# Side-chain replacements in an antibody Fv against a halobacterial HxlR-type protein

The target was an HTH hxlR-type domain-containing protein from Halobacteria.

Target sequence: MRENERWQAKWHGLQDVLGPKWSVHVLRLLSDGPCGFNEIEGELDGLTAPMLSQRLKELRCHGFVERTVAETSPPTTSYSLTDQGERVAVHLRELESLVELRDRATEAGRVEDCLDTAAECRTEALADGCVTVGDGC

Starting Fv, numbered sequentially along each chain: VH: EVTLKESGPALVKPTQTLTLTCTFSGFSVNPRSLVFGWIRQPPGKALEWLANIDGVENKDYNPSLKNRLTISKDTSKNQVVLTMTNMDPVDTATYYCARIILRFLMVWGQGTMVTVSS VL: DIQMTQSPSSLSASVGDRVTITCLASEDIDSYLAWYQQKPGKAPKLLIYAADVLESGVPSRFSGSGSGTDYTLTISSLQPEDFATYYCQQSRSTPWTFGGGTKVEIK

All structures and binding outcomes described here were computed, not measured.

## Candidate 1: VH N30K/L102Q

The predicted outcome for VH N30K/L102Q, compared with the starting design, was a large loss. VH N30, in CDR-H1, had made a backbone hydrogen bond to target E43, while VH L102, in CDR-H3, had rested against target S31, E86, A89 and V90.

The candidate could not be placed reliably on the target, so its new contacts were unknown. A polar glutamine amide probably suited the nonpolar alanine and valine less well than leucine did, but the lysine could also have contributed. The starting design remained the current lead.

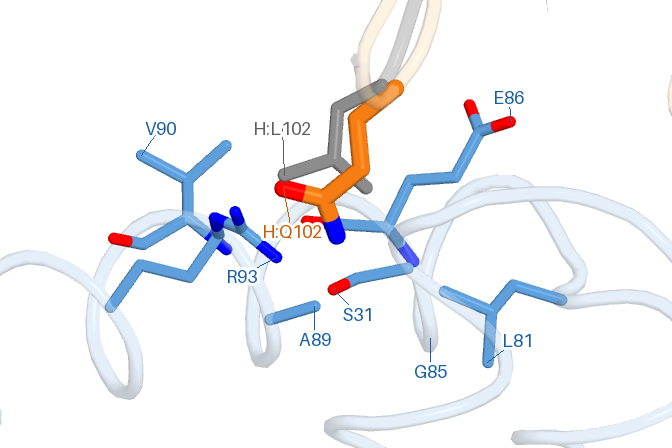
VH L102Q is laid onto the earlier design's pose near target S31, E86, A89 and V90, with the old side chain gray, the new one orange and target residues blue. These views use one predicted model apiece and draw its polar contacts as dashes; the text follows the consensus of the predictions, so the two can differ.

## Candidate 2: VL Y32F/Y49H

Following VL Y32F/Y49H, the Fv was predicted to bind much more weakly. VL Y32, in CDR-L1, had formed a hydrogen bond with target E86, and the framework residue VL Y49 had leaned on target V90.

Phenylalanine lacks the hydroxyl that tyrosine can offer a carboxylate, and histidine presents a smaller, more polar ring to a valine. Either change might have been costly, and no dependable complex emerged to show what happened. Neither was kept.

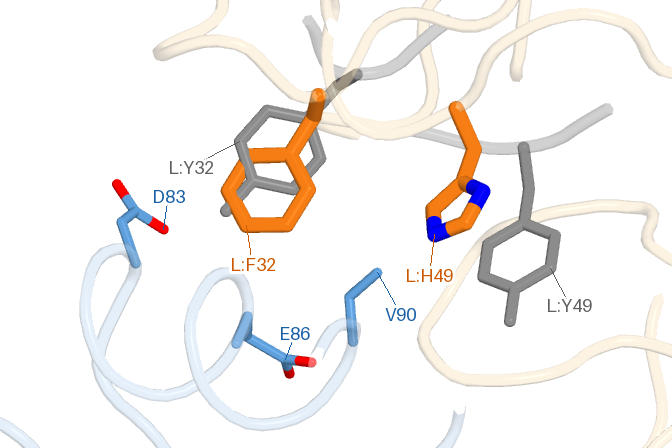
VL Y32F/Y49H is shown with target D83, E86 and V90.

## Candidate 3: VH S33Q

Adding VH S33Q was expected to make binding tighter. In CDR-H1, the serine had only grazed target D32, G33 and C35. Glutamine packed against these residues and formed hydrogen bonds to the backbone of target L29 and G33.

The longer side chain apparently reached a surface that serine had left mostly uncovered, and this seemed to outweigh the loss of the backbone hydrogen bond between VH N30 and target E43. This candidate became the current lead.

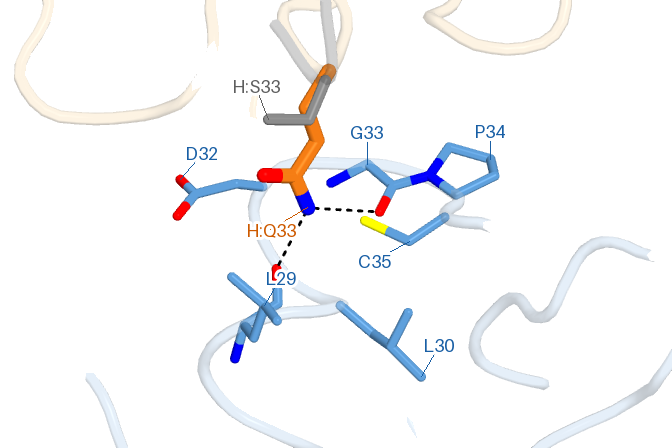
VH S33Q is shown with target L29, D32, G33, P34 and C35.

## Candidate 4: VH Q33K / VL Y32Q

Introducing VH Q33K / VL Y32Q brought a steep decline in predicted binding. It replaced both the glutamine that had bonded to the backbone of target L29 and G33 and the tyrosine that had bonded to target E86.

The model gave no trustworthy bound arrangement. Lysine may have put a charge where a neutral side chain fitted better, and glutamine at VL 32 may have lacked tyrosine's reach and rigidity. Their effects could not be separated, and both were dropped.

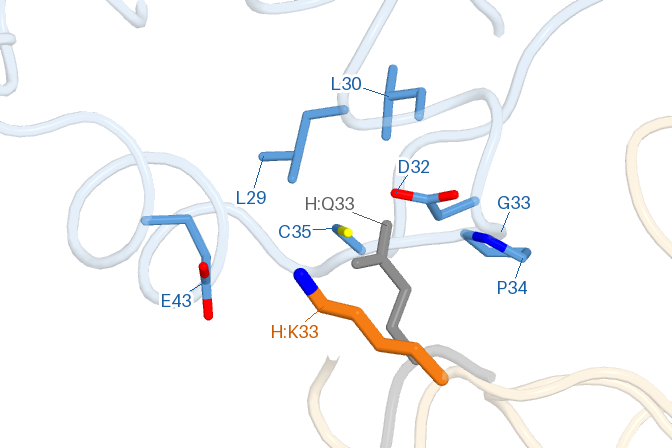
VH Q33K is shown with target L29, D32, G33, C35 and E43.

## Candidate 5: VH R99Y

The computed verdict on VH R99Y was that binding worsened greatly. The arginine, in CDR-H3, had formed a salt bridge with target D32, whereas tyrosine hardly met that residue.

Because this replacement came alone, the loss could be assigned to this position. Tyrosine is large but neutral, which suggested that the aspartate needed a positive partner and that bulk was no substitute. The current lead kept its arginine.

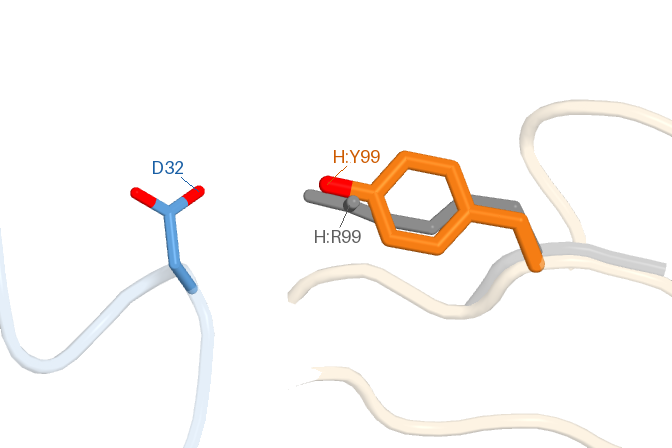
VH R99Y is shown with target D32.

## Candidate 6: VH I101D

Set against the current lead, the predicted result of VH I101D was a large loss. The isoleucine, in CDR-H3, had packed against target R93, and the aspartate version had no reliable placement.

An acid beside an arginine can look attractive, but arginine also has a hydrocarbon stem on which nonpolar groups can rest. Aspartate may have given up that packing without reaching the charged tip, and nearby target D32 may have repelled it. Isoleucine stayed.

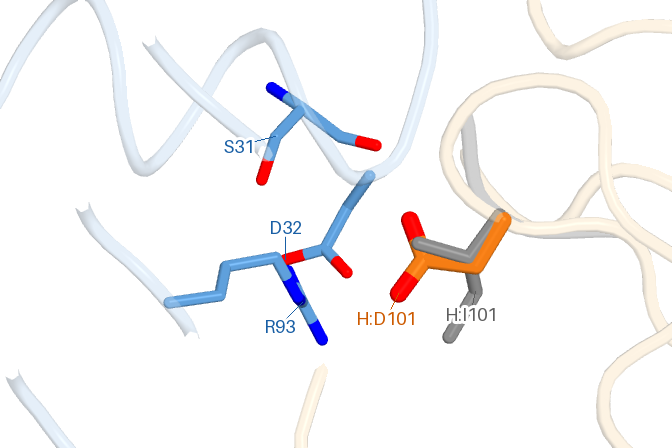
VH I101D is laid onto the earlier design's pose beside target S31, D32 and R93.

## Candidate 7: VH Q33S/V56I

After VH Q33S/V56I, the Fv bound far more weakly in the prediction. In the current lead, VH V56 of CDR-H2 lay against target P34, and isoleucine extended that contact to target S78. Serine at VH 33, however, lost glutamine's hydrogen bonds and only skimmed target D32 through C35.

The return to serine undid the change made in candidate 3 and probably explained at least part of the decline. Isoleucine's own effect remained unknown, and the pair was discarded.

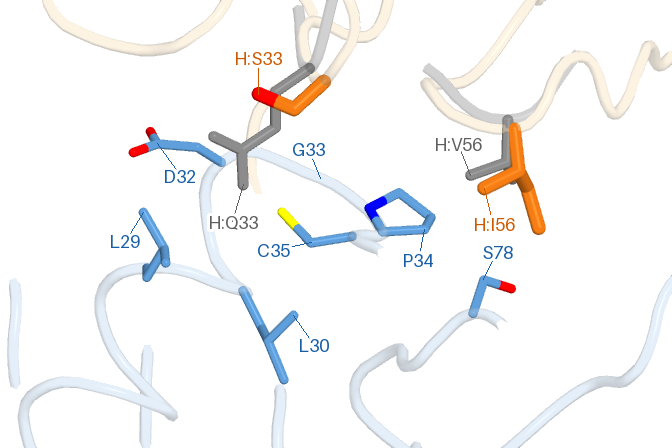
VH Q33S/V56I is shown with target L29, D32, G33, P34, C35 and S78.

## Candidate 8: VH R103T

Putting VH R103T into the Fv was expected to make binding much weaker. This CDR-H3 arginine had formed salt bridges with target D83 and E86 and had also packed along E86.

No convincing complex was obtained with threonine. Being short and uncharged, it presumably could neither reach these acids nor balance their charge. The current lead was unchanged.

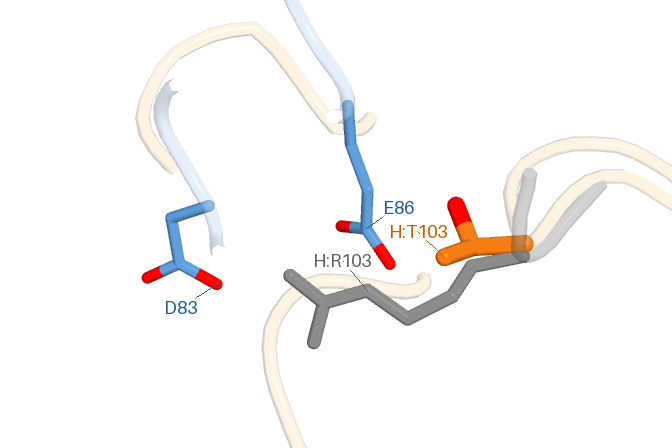
VH R103T is laid onto the earlier design's pose beside target D83 and E86.

## Candidate 9: VH I101H / VL V53I

With VH I101H / VL V53I introduced, predicted binding declined sharply. VH I101 had rested on target R93, and VL V53, in CDR-L2, on target E94. The new contacts could not be read with confidence.

Histidine's flat, polar ring may have fitted poorly where isoleucine had been, which would agree with the aspartate result. The extra methylene at VL 53 looked milder, but it was not tested alone. Neither replacement was carried forward.

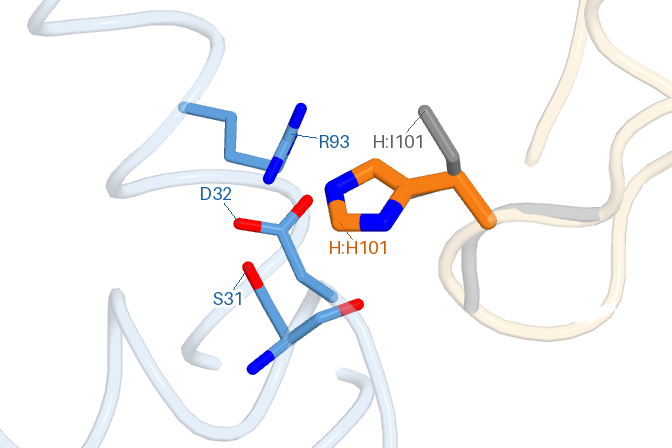
VH I101H is laid onto the earlier design's pose beside target S31, D32 and R93.

## Candidate 10: VL D30E

The verdict on VL D30E was that predicted binding held about steady. Aspartate in CDR-L1 had formed a salt bridge with target R87. Glutamate preserved it but also came close to the like charge of target D83.

Either acid could evidently serve the arginine, and the extra length brought no clear net benefit. The current lead retained VL D30.

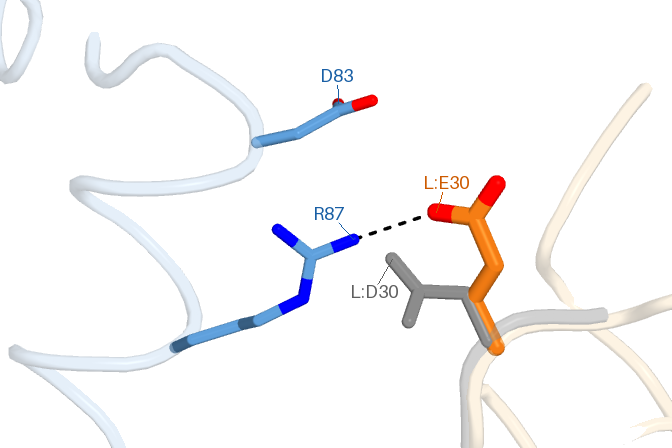
VL D30E is shown with target D83 and R87.

## Candidate 11: VH Q33S/L102I

Relative to the current lead, the modelled outcome for VH Q33S/L102I was a large loss. VH Q33 had covered target D32, G33 and C35, and VH L102 had fitted among target S31, E86, A89 and V90. The candidate's own binding geometry was uncertain.

Serine had already fared worse than glutamine at VH 33. Isoleucine branches closer to the backbone than leucine and may have fitted differently despite being similarly nonpolar, though this pairing could not establish that. Both replacements were set aside.

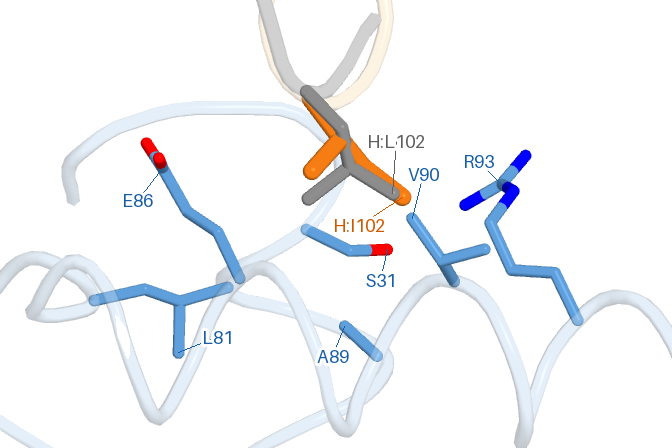
VH L102I is shown with target S31, L81, E86, A89, V90 and R93.

## Candidate 12: VH Q33V/V56F

Following VH Q33V/V56F, the Fv was predicted to bind more strongly. Valine at VH 33 gave up glutamine's hydrogen bonds and packed only against target C35. Phenylalanine at VH 56 spread across target P34, C35, A70 and S78, where valine had met just P34. Nearby, VH N30 regained its backbone hydrogen bond to target E43, and VH R32 gained packing against target E39.

The broad aromatic contact and the recovered CDR-H1 contacts plausibly more than repaid what glutamine had provided, although neither replacement could be credited alone. Both entered the current lead.

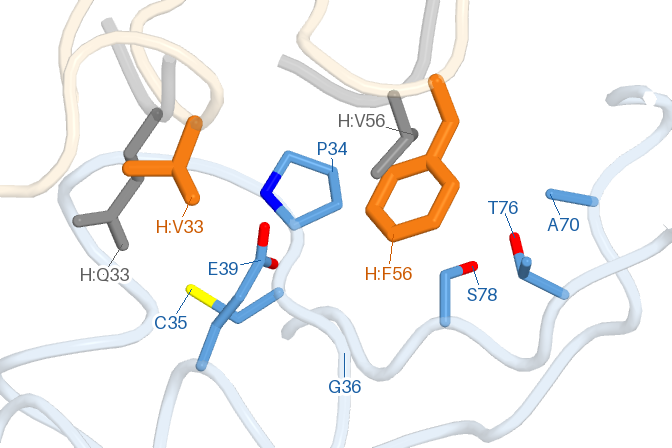
VH Q33V/V56F is shown with target P34, C35, E39, A70 and S78.

## Candidate 13: VH V29I/R103K

Adding VH V29I/R103K was expected to tighten binding. Valine at VH 29, in CDR-H1, had only brushed target L29, D32 and E43, whereas the larger isoleucine settled against D32 and E43. Lysine at VH 103 kept arginine's salt bridges with target D83 and E86, along with its packing against E86. VH V33 also gained contact with target D32 and G33.

The visible difference was closer packing around CDR-H1, a reasonable source of the gain, but lysine may have helped too. This candidate became the current lead.

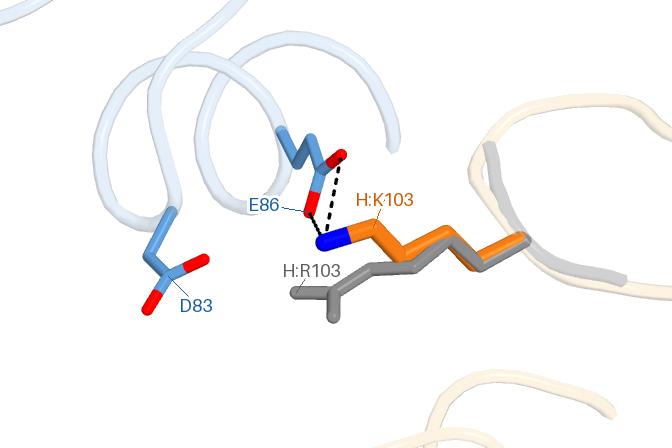
VH R103K is shown with target D83 and E86.

## Candidate 14: VH V33S/I101T

Introducing VH V33S/I101T produced a decline in predicted binding. Serine exchanged valine's packing against target D32, G33 and C35 for a hydrogen bond to the backbone of target P34. Threonine made only glancing contact with target S31, D32 and R93, where isoleucine had packed against R93. Elsewhere, VH N30 gained packing with target E39, while VH I29 lost its packing with target E43.

Both replacements were smaller and more polar, and the new contacts apparently did not make up for the looser fit. Neither was adopted.

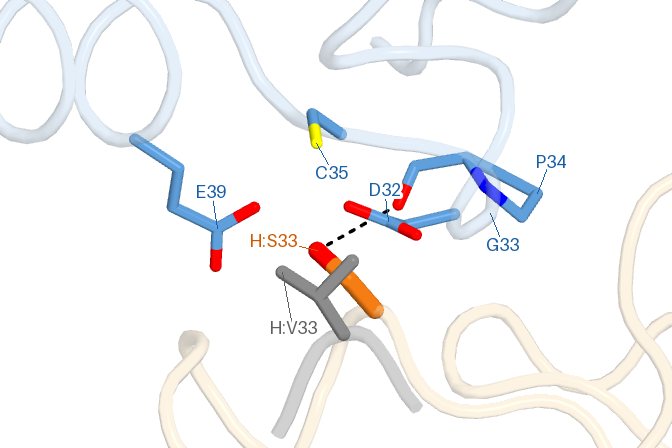
VH V33S is shown with target D32, G33, P34, C35 and E39.

## Candidate 15: VH K103N

The computed verdict on VH K103N was much worse binding. Lysine had paired with target D83 and E86, and with asparagine no reliable complex was found.

Like threonine before it, asparagine was polar but short and neutral. Together they suggested that hydrogen-bonding ability could not replace a long, positively charged side chain here. Lysine was retained.

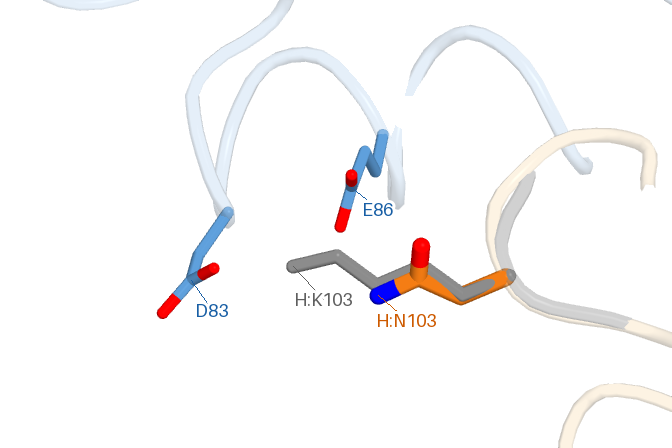
VH K103N is laid onto the earlier design's pose beside target D83 and E86.

## The resulting design: VH V29I/S33V/V56F/R103K

Candidate 13 was the best overall. It differed from the start by VH V29I/S33V/V56F/R103K, with VL unchanged. Its predicted binding was far better than the starting design's, and its interface was modelled with confidence.

Final Fv: VH: EVTLKESGPALVKPTQTLTLTCTFSGFSINPRVLVFGWIRQPPGKALEWLANIDGFENKDYNPSLKNRLTISKDTSKNQVVLTMTNMDPVDTATYYCARIILKFLMVWGQGTMVTVSS VL: DIQMTQSPSSLSASVGDRVTITCLASEDIDSYLAWYQQKPGKAPKLLIYAADVLESGVPSRFSGSGSGTDYTLTISSLQPEDFATYYCQQSRSTPWTFGGGTKVEIK

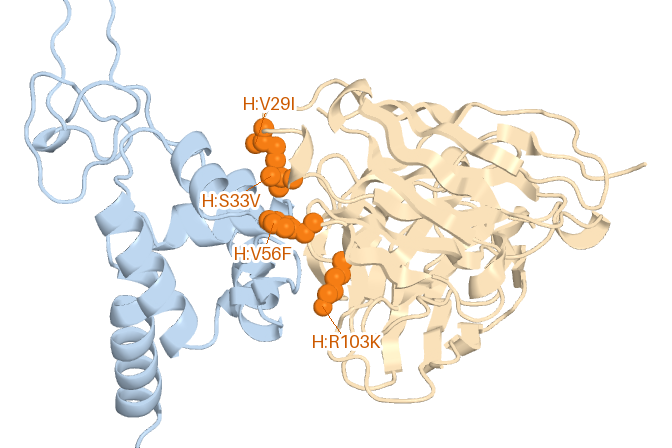
The whole final complex is shown with the target pale blue, the binder pale orange and the side chains that differ from the start as orange spheres.

## What this target wanted from a binder

The predictions favored a CDR-H3 with positive charges flanking nonpolar residues: arginine at VH 99 for target D32, and lysine or arginine at VH 103 for target D83 and E86. Between them, they favored isoleucine at VH 101 against target R93 and, on less direct evidence, leucine at VH 102 against target A89 and V90.

Around target D32 through C35, fuller packing fared best, supplied jointly by isoleucine at VH 29, valine at VH 33 and phenylalanine at VH 56. In VL, either acid at position 30 suited target R87, and the best designs kept VL Y32 for target E86 and VL Y49 for target V90. Salt bridges from VH R32 to target E39 and from VL R92 to target D83 were also present, though their importance went untested.

The predictions argued most directly against neutral residues at VH 99 or 103, an acid at VH 101 and serine at VH 33. Paired replacements also cautioned against other polar residues at VH 101 or 102, and against altering the VL tyrosines at the interface.